Nanobody variants against a gammaproteobacterial ABM domain-containing protein

The target is an ABM domain-containing protein from Gammaproteobacteria: MSNQVFNTVKVQAAPGCSDELGKQLQKIVDTLRELPGCDSYMVDRCPEDDTRWTVSAHWQSEAAMQAHFNCPEVQGFIGLIDSRLANAVDFNSFPIV

The starting binder is a nanobody, numbered sequentially along its chain: QLQLVESGGGLVQAGGSLRLSCTASGFIWAMGWFRQGPGKEREFVASIRWTGGITYYADSVKGRFTISRDNAKNTLYLQMNSLKSEDTAVYYCATFKLFTLGDPTESDVGYWGKGTRVTVSS

A model of the two together, with the target as the first chain:
């Protein structure tokens, strides 16, 4: 098992909301980190633009990563748009098969 | 990689109804339909978000088309009623990878299906 399986989500904070966005991102990630097959799930603030955030996760298998995308907790990222904490949520990474 | 398989297209008389289906083989955030009529650019038809069932419709189809999905089957539906000749197009199933405040656009799409043809005869 030498292949690295990972996903990323890029999130743009709404004006004035970046600190609160970071707190909410960490809450979502804390829940997702507990899912089966998760090696790590991390929240990183962009050093060049503190309104941008990158969330990244590494997985033991393609199956584990794919299963987590269907979990309700992933919808928390999209919910950041509805709560006006984020202006954009971009799921840039698709699984490599 | 994610695959989208559309079905249900065909020939139908004006005023008739048709139901399109699209089955996804993997990760889904939100899904929708676009269409491309003869000599026209591809345009948004309808979309539905995974959570809450929030739907969006192009003005040209409001009240006539209904988007829905079966989450257990990863299947998206478009019920098309009161069809007009202007609805003749190739209909494309799509998934979205970018979520913003606003109506979905073609640039928000992550994956496209191959399309299914709908022809509305007068």
């Amino acid at each position: 098992m030498s292949n690295q399986v990972f996903n990323t989500v890029k999130v743009q904070a709404a004006p004035g909301c970046s600190d609160e966005l970071g707190k909410q991102l960490q809450k979502i990630v804390d829940t997702l980190r507990e899912l089966p097959g998760c090696d790590s799930y991390m929240v990183d603030r962009c050093p060049e633009d503190d309104t941008r955030w990158t969330v990244s996760a590494h997985w033991q298998s393609e199956a584990a990563m794919q299963a987590h995308f269907n979990c309700p907790e992933v919808q928390g990222f999209i919910g950041l748009i509805d709560s006006r904490l984020a202006n954009a949520v971009d799921f840039n990474s698709f699984p490599i098969v | 990689q994610l695959q989208l398989v559309e079905s249900g297209g065909g020939l139908v008389q004006a005023g008739g109804s048709l139901r399109l289906s699209c089955t996804a083989s993997g990760f889904i955030w939100a899904m929708g339909w676009f269409r491309q009529g003869p000599g026209k650019e591809r345009e948004f038809v309808a979309s539905i978000r995974w959570t809450g069932g929030i739907t969006y419709y192009a003005d040209s189809v409001k009240g006539r088309f209904t988007i829905s999905r079966d989450n257990a089957k990863n299947t998206l539906y478009l019920q098309m009623n009161s069809l007009k000749s202007e609805d003749t197009a190739v209909y494309y199933c799509a998934t979205f990878k970018l979520f913003t405040l606003g109506d979905p656009t073609e640039s928000d799409v992550g994956y496209w299906g191959k399309g299914t043809r709908v022809t509305v005869s007068s």

All structures and binding effects here are computed predictions that would need to be confirmed by experiment.

The first design makes the replacement Tyr111Val in the binder. Relative to the starting nanobody, it is predicted to strengthen the association with the target. Tyr111 has no lasting contact with the target, while the smaller valine just grazes Val97 in a target loop. So light a touch explains little, and removing the bulky ring may matter as much as adding the valine. This design becomes the current lead.

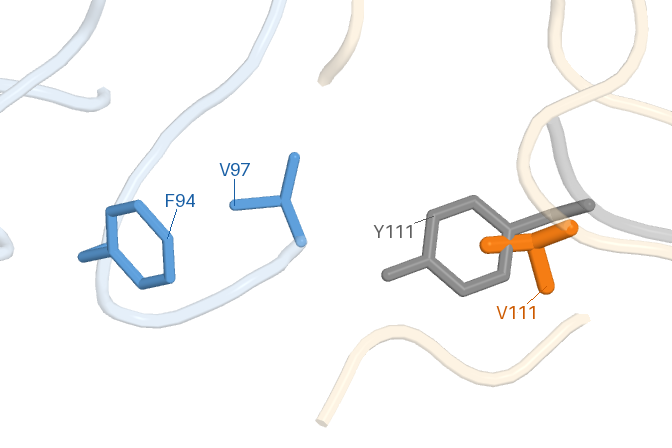
Tyr111Val is shown with the old side chain in gray, the new one in orange, and target residues Phe94 and Val97 in blue. Dashes in these pictures mark polar contacts in a single prediction; the description keeps to bonds found in a majority of the models.

Judged against the current lead, Thr100Val confers greatly diminished predicted binding. Binder Thr100 rests against Ala88 on a target strand, but with valine there the nanobody cannot be placed reliably on the target. The two side chains have nearly the same shape, which suggests that the threonine hydroxyl matters, perhaps to the conformation of the binding loop. The Ala88 contact alone does not explain the loss.

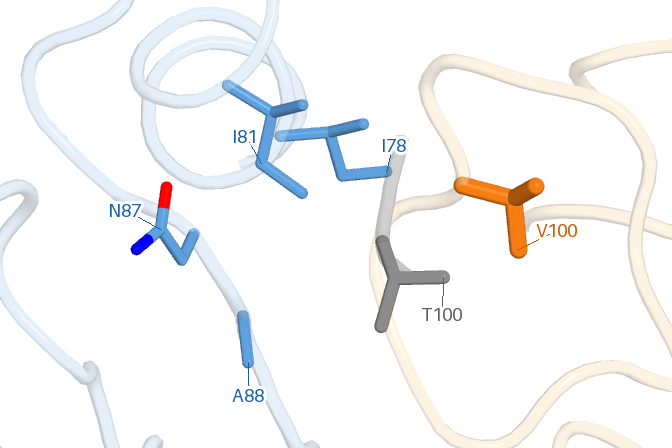
Thr100Val is laid onto the earlier design's pose, beside target Ile78, Ile81, Asn87 and Ala88.

Val111Trp weakens modelled binding compared with the current lead. The tryptophan gives up the light touch on target Val97 and finds no steady partner. Binder Leu2 also loses its contact with Val97, although binder Leu101 gains one with target Arg84. Since tyrosine and tryptophan both fare worse than valine, a large aromatic ring seems a poor fit at position 111.

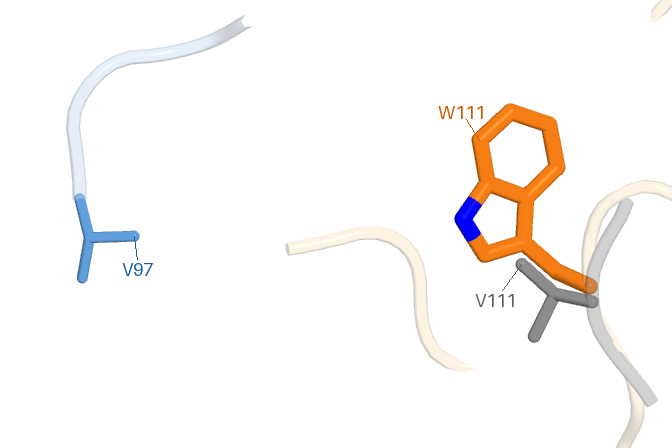
Val111Trp is shown with target Val97.

Relative to the current lead, Arg49Tyr is expected to weaken the association severely. Binder Arg49 lies against Ile78 and forms a salt bridge with Asp82, both in a helical part of the target. The variant has no dependable binding pose. Tyrosine offers a surface for packing but no positive charge, so loss of the salt bridge is a likely contributor.

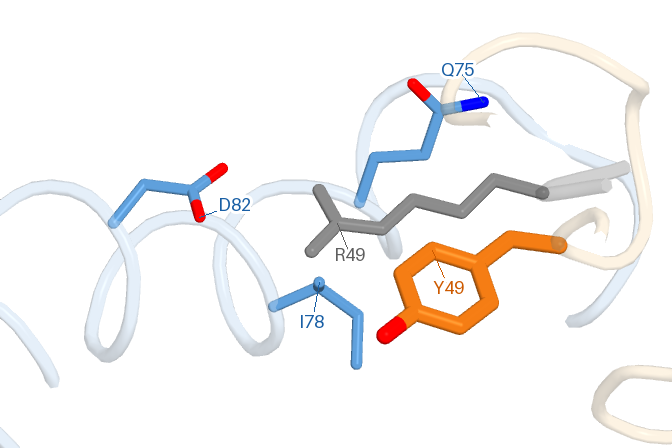
Arg49Tyr is shown with target Gln75, Ile78 and Asp82.

The pair Trp29Tyr/Phe99Leu confers much poorer computed binding than the current lead. Binder Trp29 sits among target Phe69, Val74, Ile78 and Phe91 and makes a backbone hydrogen bond to Gln75. Binder Phe99 also meets Ile78 and Phe91, and its backbone pairs with that of target Val89. With both side chains smaller, no convincing complex emerges. The shared hydrophobic patch may be left underfilled, but the two effects cannot be separated.

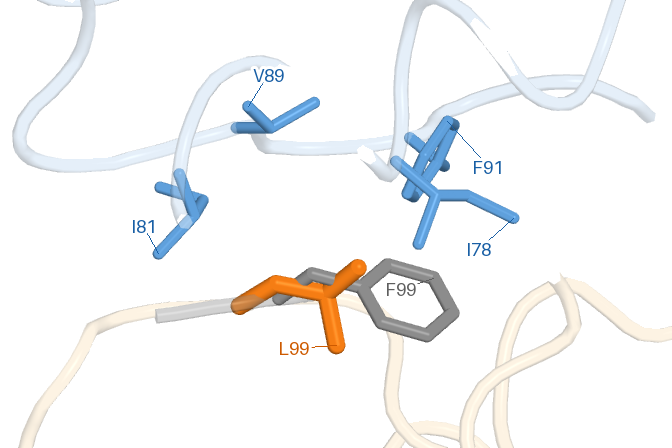
Phe99Leu is shown with target Ile78, Ile81, Val89 and Phe91.

Arg49Gln/Phe99Lys sharply weakens predicted binding compared with the current lead, and the nanobody's position becomes uncertain. Glutamine lacks the charge that binder Arg49 offers to target Asp82. Lysine would put a charge where binder Phe99 covers the nonpolar target residues Ile78 and Phe91. Either replacement could plausibly account for the result.

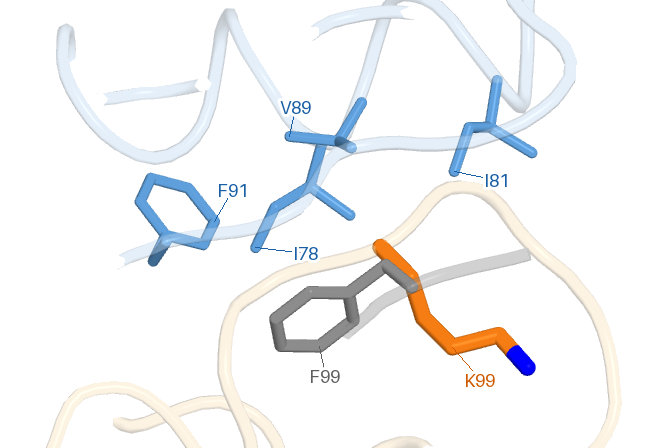
Phe99Lys is laid onto the earlier design's pose, beside target Ile78, Ile81, Val89 and Phe91.

Relative to the current lead, Trp29Ser/Thr100Ser greatly weakens the modelled association. No reliable pose is found. Serine at binder position 29 is far too small to span the target surface from Phe69 to Phe91 as tryptophan does. At position 100 it keeps a hydroxyl but has less bulk to set against target Ala88. Because the replacements come together, this design cannot show whether serine alone is tolerated at 100.

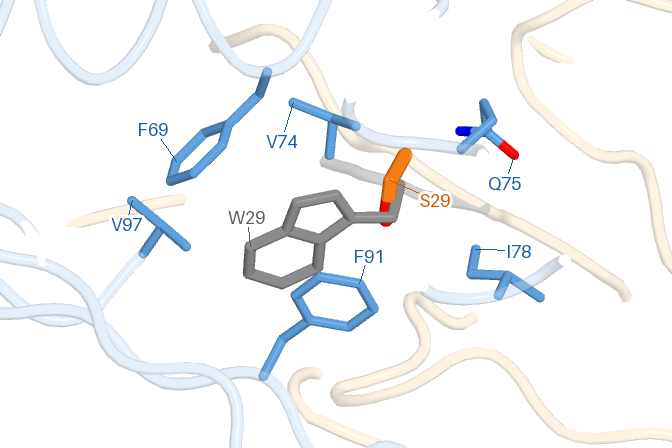
Trp29Ser is laid onto the earlier design's pose, with target residues including Phe69, Val74, Ile78 and Phe91.

Judged against the current lead, Phe27Arg confers diminished predicted binding. Binder Phe27 lies against Phe69 and Asn70 on a target helix, and arginine keeps only the Asn70 contact. A flexible, charged side chain can lie beside a polar amide, but it appears to be a poor substitute for the packing of one aromatic ring against another.

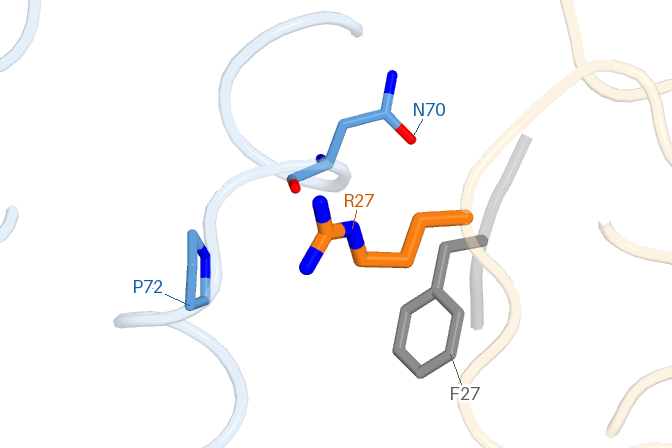
Phe27Arg is shown with target Asn70 and Pro72, with the old binder laid onto the new pose.

Lys97Met/Leu98Trp weakens computed binding to far below that of the current lead. Binder Lys97 forms a salt bridge with Asp90 on the target strand and pairs backbone to backbone with Phe91, while binder Leu98 leans on Asp90. The variant has no well-defined placement. Methionine removes the countercharge and tryptophan adds a large ring beside the acid. Both seem ill suited to this site, though neither is tested alone.

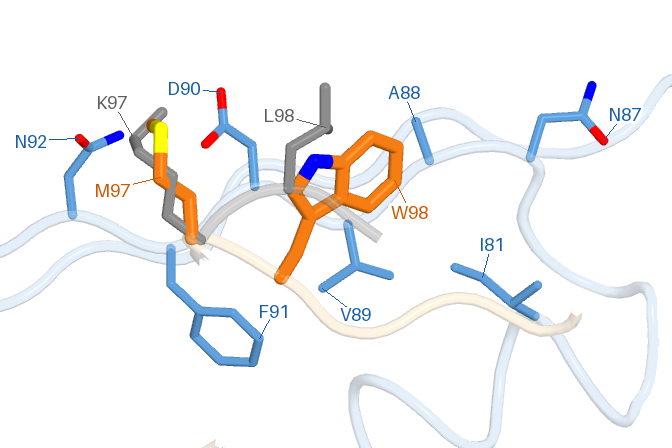
Lys97Met/Leu98Trp is laid onto the earlier design's pose, beside target Ile81 and Asn87 through Asn92.

Relative to the current lead, Arg49Lys is predicted to weaken the association greatly. Arginine contacts target Ile78 and Asp82, whereas the lysine variant yields no trustworthy pose despite keeping the charge. Together with the tyrosine result, this suggests that the site needs arginine's particular reach and its flat guanidinium group, which can donate paired hydrogen bonds to a carboxylate.

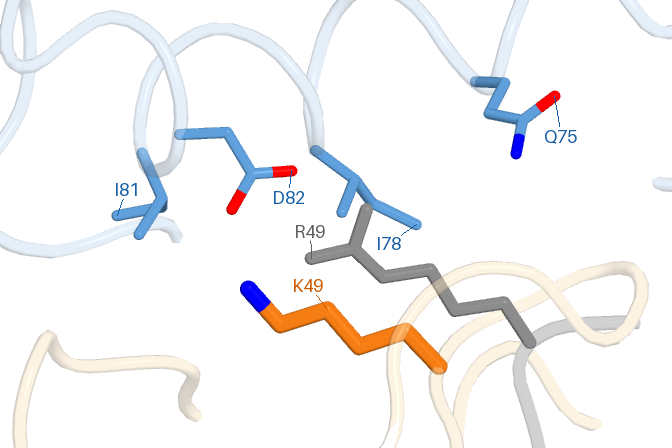
Arg49Lys is shown with target Gln75, Ile78, Ile81 and Asp82.

Judged against the current lead, Thr51Ile/Leu98Arg confers improved modelled binding. Both binder positions keep their partners, with 51 against target Gln75 and 98 against target Asp90. Elsewhere, binder Leu101 gains contact with target Arg84, and binder Leu2 loses target Val97. Isoleucine offers more nonpolar surface, and arginine brings a positive charge near an acid, although no salt bridge is seen for it. Either could help, and both are carried forward with Val111 as the current lead.

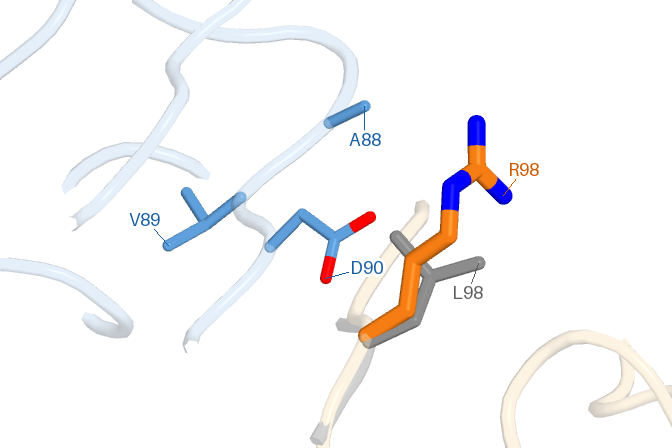
Leu98Arg is shown with target Ala88, Val89 and Asp90.

Phe99Tyr/Thr100Val severely weakens expected binding compared with the current lead. Tyr99 preserves the packing against target Ile78 and Phe91 and the backbone bond to Val89. Val100, however, only brushes target Ile81, Asn87 and Ala88, where threonine sits firmly on Ala88. Binder Tyr56 gains a hydrogen bond to target Asp82 and binder Leu101 a backbone bond to target Asn87, but the salt bridge from binder Lys97 to target Asp90 disappears. Thr100Val was very damaging alone, so it may explain the loss, and the effect of Tyr99 stays unresolved.

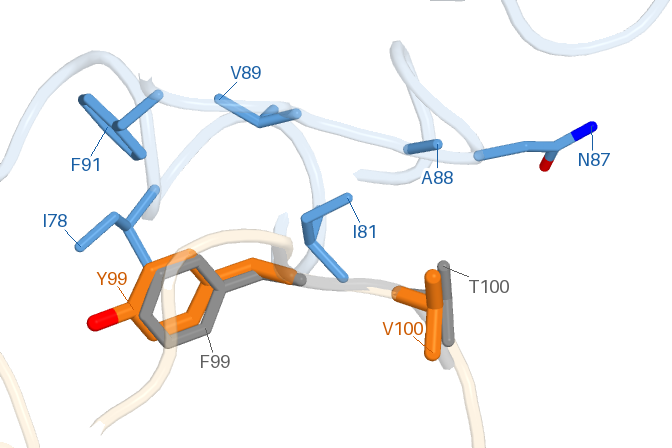
Phe99Tyr/Thr100Val is shown with target Ile78, Ile81, Asn87, Ala88, Val89 and Phe91.

Relative to the current lead, Trp29Phe strengthens the predicted association. Phenylalanine touches the same target residues as tryptophan, namely Phe69, Val74, Ile78 and Phe91, so the contacts do not explain the gain. A compact, wholly nonpolar ring may fit this hydrophobic patch more comfortably. That would be consistent with the poor designs containing tyrosine or serine here, though each had a second replacement. Phe29 joins the current lead.

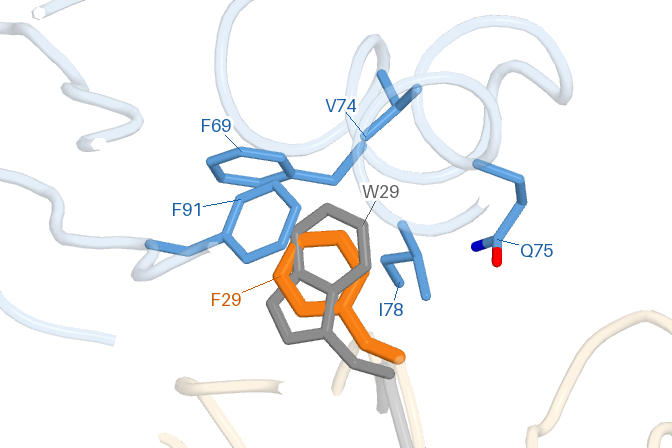
Trp29Phe is shown with target Phe69, Val74, Gln75, Ile78 and Phe91.

Thr100Leu confers diminished computed binding when judged against the current lead. Leucine rests on target Ala88 just as threonine does, so no lost contact accounts for the drop. As with valine, a purely hydrocarbon side chain seems unable to supply all that threonine provides at this point in the binder's loop.

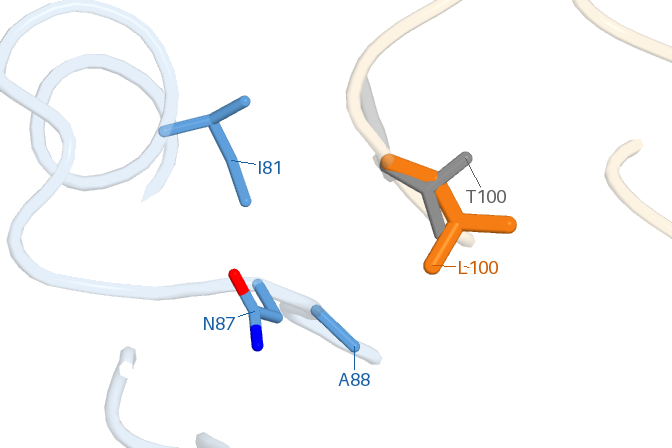
Thr100Leu is shown with target Ile81, Asn87 and Ala88.

Lys97Arg leaves predicted binding essentially unchanged from the current lead. Arginine retains both the salt bridge to target Asp90 and the backbone hydrogen bond with target Phe91. Unlike position 49, this binder position appears to accept either positive side chain. The current lead keeps Lys97.

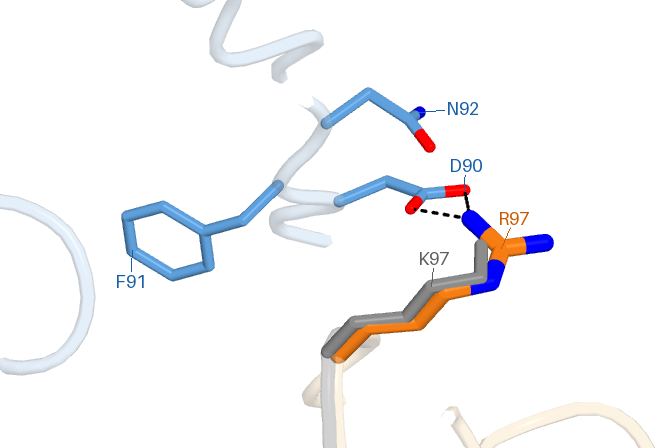
Lys97Arg is shown with target Asp90, Phe91 and Asn92.

Relative to the current lead, Phe27Lys weakens the modelled association. Lysine stays against target Asn70 but loses target Phe69, as arginine does. Seeing the same contact vanish with both charged side chains supports the inference that the ring of binder Phe27 is useful for its packing against Phe69.

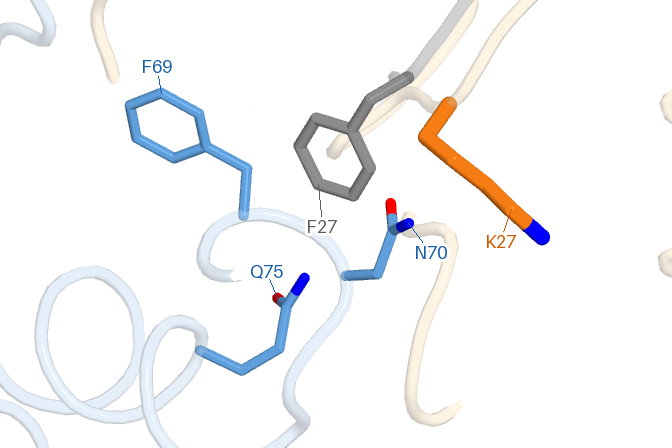
Phe27Lys is shown with target Phe69, Asn70 and Gln75.

Judged against the current lead, Leu101His confers no appreciable change in predicted binding. Histidine keeps leucine's contacts with target Ile81 and Arg84, adds packing and a hydrogen bond with Asn87, and forms a hydrogen bond to the backbone of Ala86. The new bonds may only repay the cost of taking polar groups out of water, so extra contacts need not make a better design. Leu101 is retained.

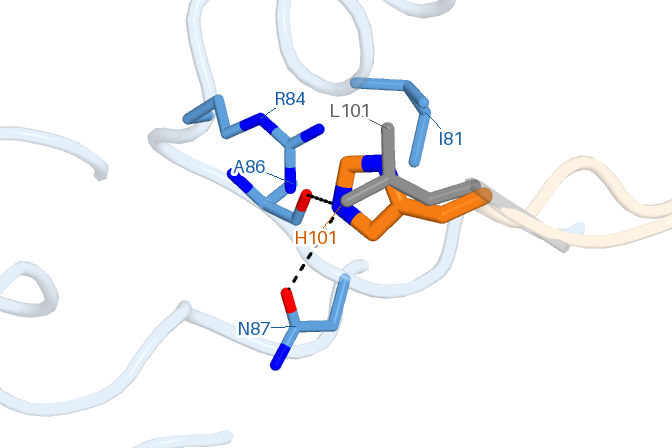
Leu101His is shown with target Ile81, Arg84, Ala86 and Asn87.

Thr100Asn weakens computed binding compared with the current lead. Threonine's steady contact with target Ala88 gives way to glancing contacts with Ile81, Asn87 and Ala88, and a new contact between binder Leu101 and target Asn87 does not compensate. Polarity alone therefore seems insufficient. Taken with valine and leucine, the result suggests that threonine's branched shape and hydroxyl are needed together.

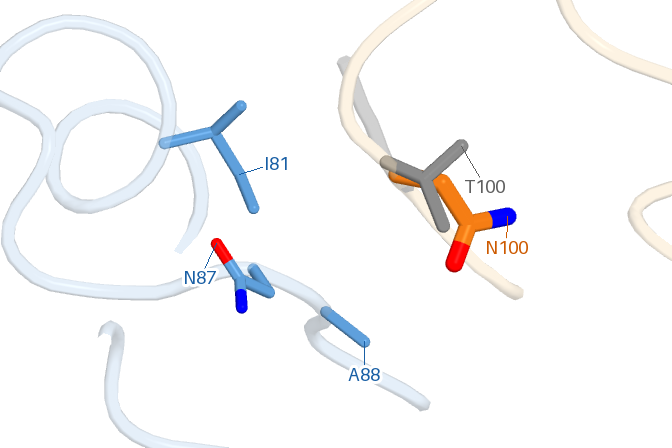
Thr100Asn is shown with target Ile81, Asn87 and Ala88.

The best design overall carries Trp29Phe/Thr51Ile/Leu98Arg/Tyr111Val. Its interface is modelled with confidence, and its predicted binding is far better than that of the starting nanobody. Its sequence is: QLQLVESGGGLVQAGGSLRLSCTASGFIFAMGWFRQGPGKEREFVASIRWIGGITYYADSVKGRFTISRDNAKNTLYLQMNSLKSEDTAVYYCATFKRFTLGDPTESDVGVWGKGTRVTVSS

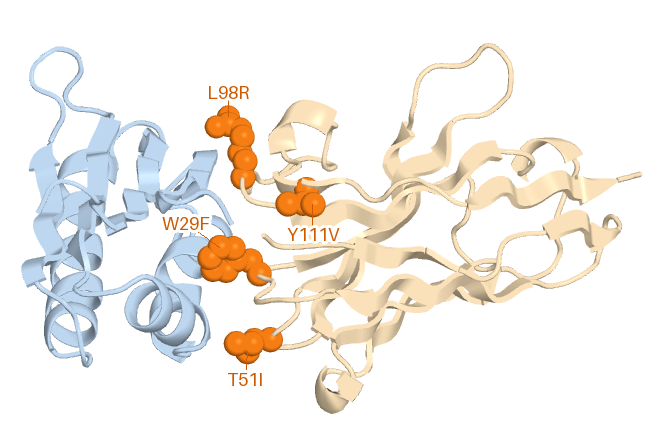
The final complex is shown with the target in pale blue, the binder in pale orange, and side chains that differ from the start as orange spheres.

The predictions favor a binder that covers the target's hydrophobic patch with nonpolar aromatic rings. Binder Phe29 meets target Phe69, Val74, Ile78 and Phe91, and does better there than tryptophan. Binder Phe27 covers target Phe69 and Asn70, while binder Phe99 shares Ile78 and Phe91. Backbone hydrogen bonds from binder positions 97 and 99 tie the loop to the target strand at Phe91 and Val89.

Around this patch, the predictions favor positive charge facing the target's acids: arginine specifically at binder position 49 for Asp82, and lysine or arginine at 97 for Asp90. Binder Ile51 and Arg98 are favored as a pair. Threonine is preferred at 100, leucine or histidine serves at 101, and the small valine is preferred at 111.

The replacements to avoid, on the same computed evidence, are positively charged side chains at binder position 27, large aromatic rings at 111, and even conservative substitutes for Arg49 or Thr100. Designs that put polar side chains at 29, replace Phe99 or remove the charge at 97 also fare badly, although those replacements appear only in combination with others.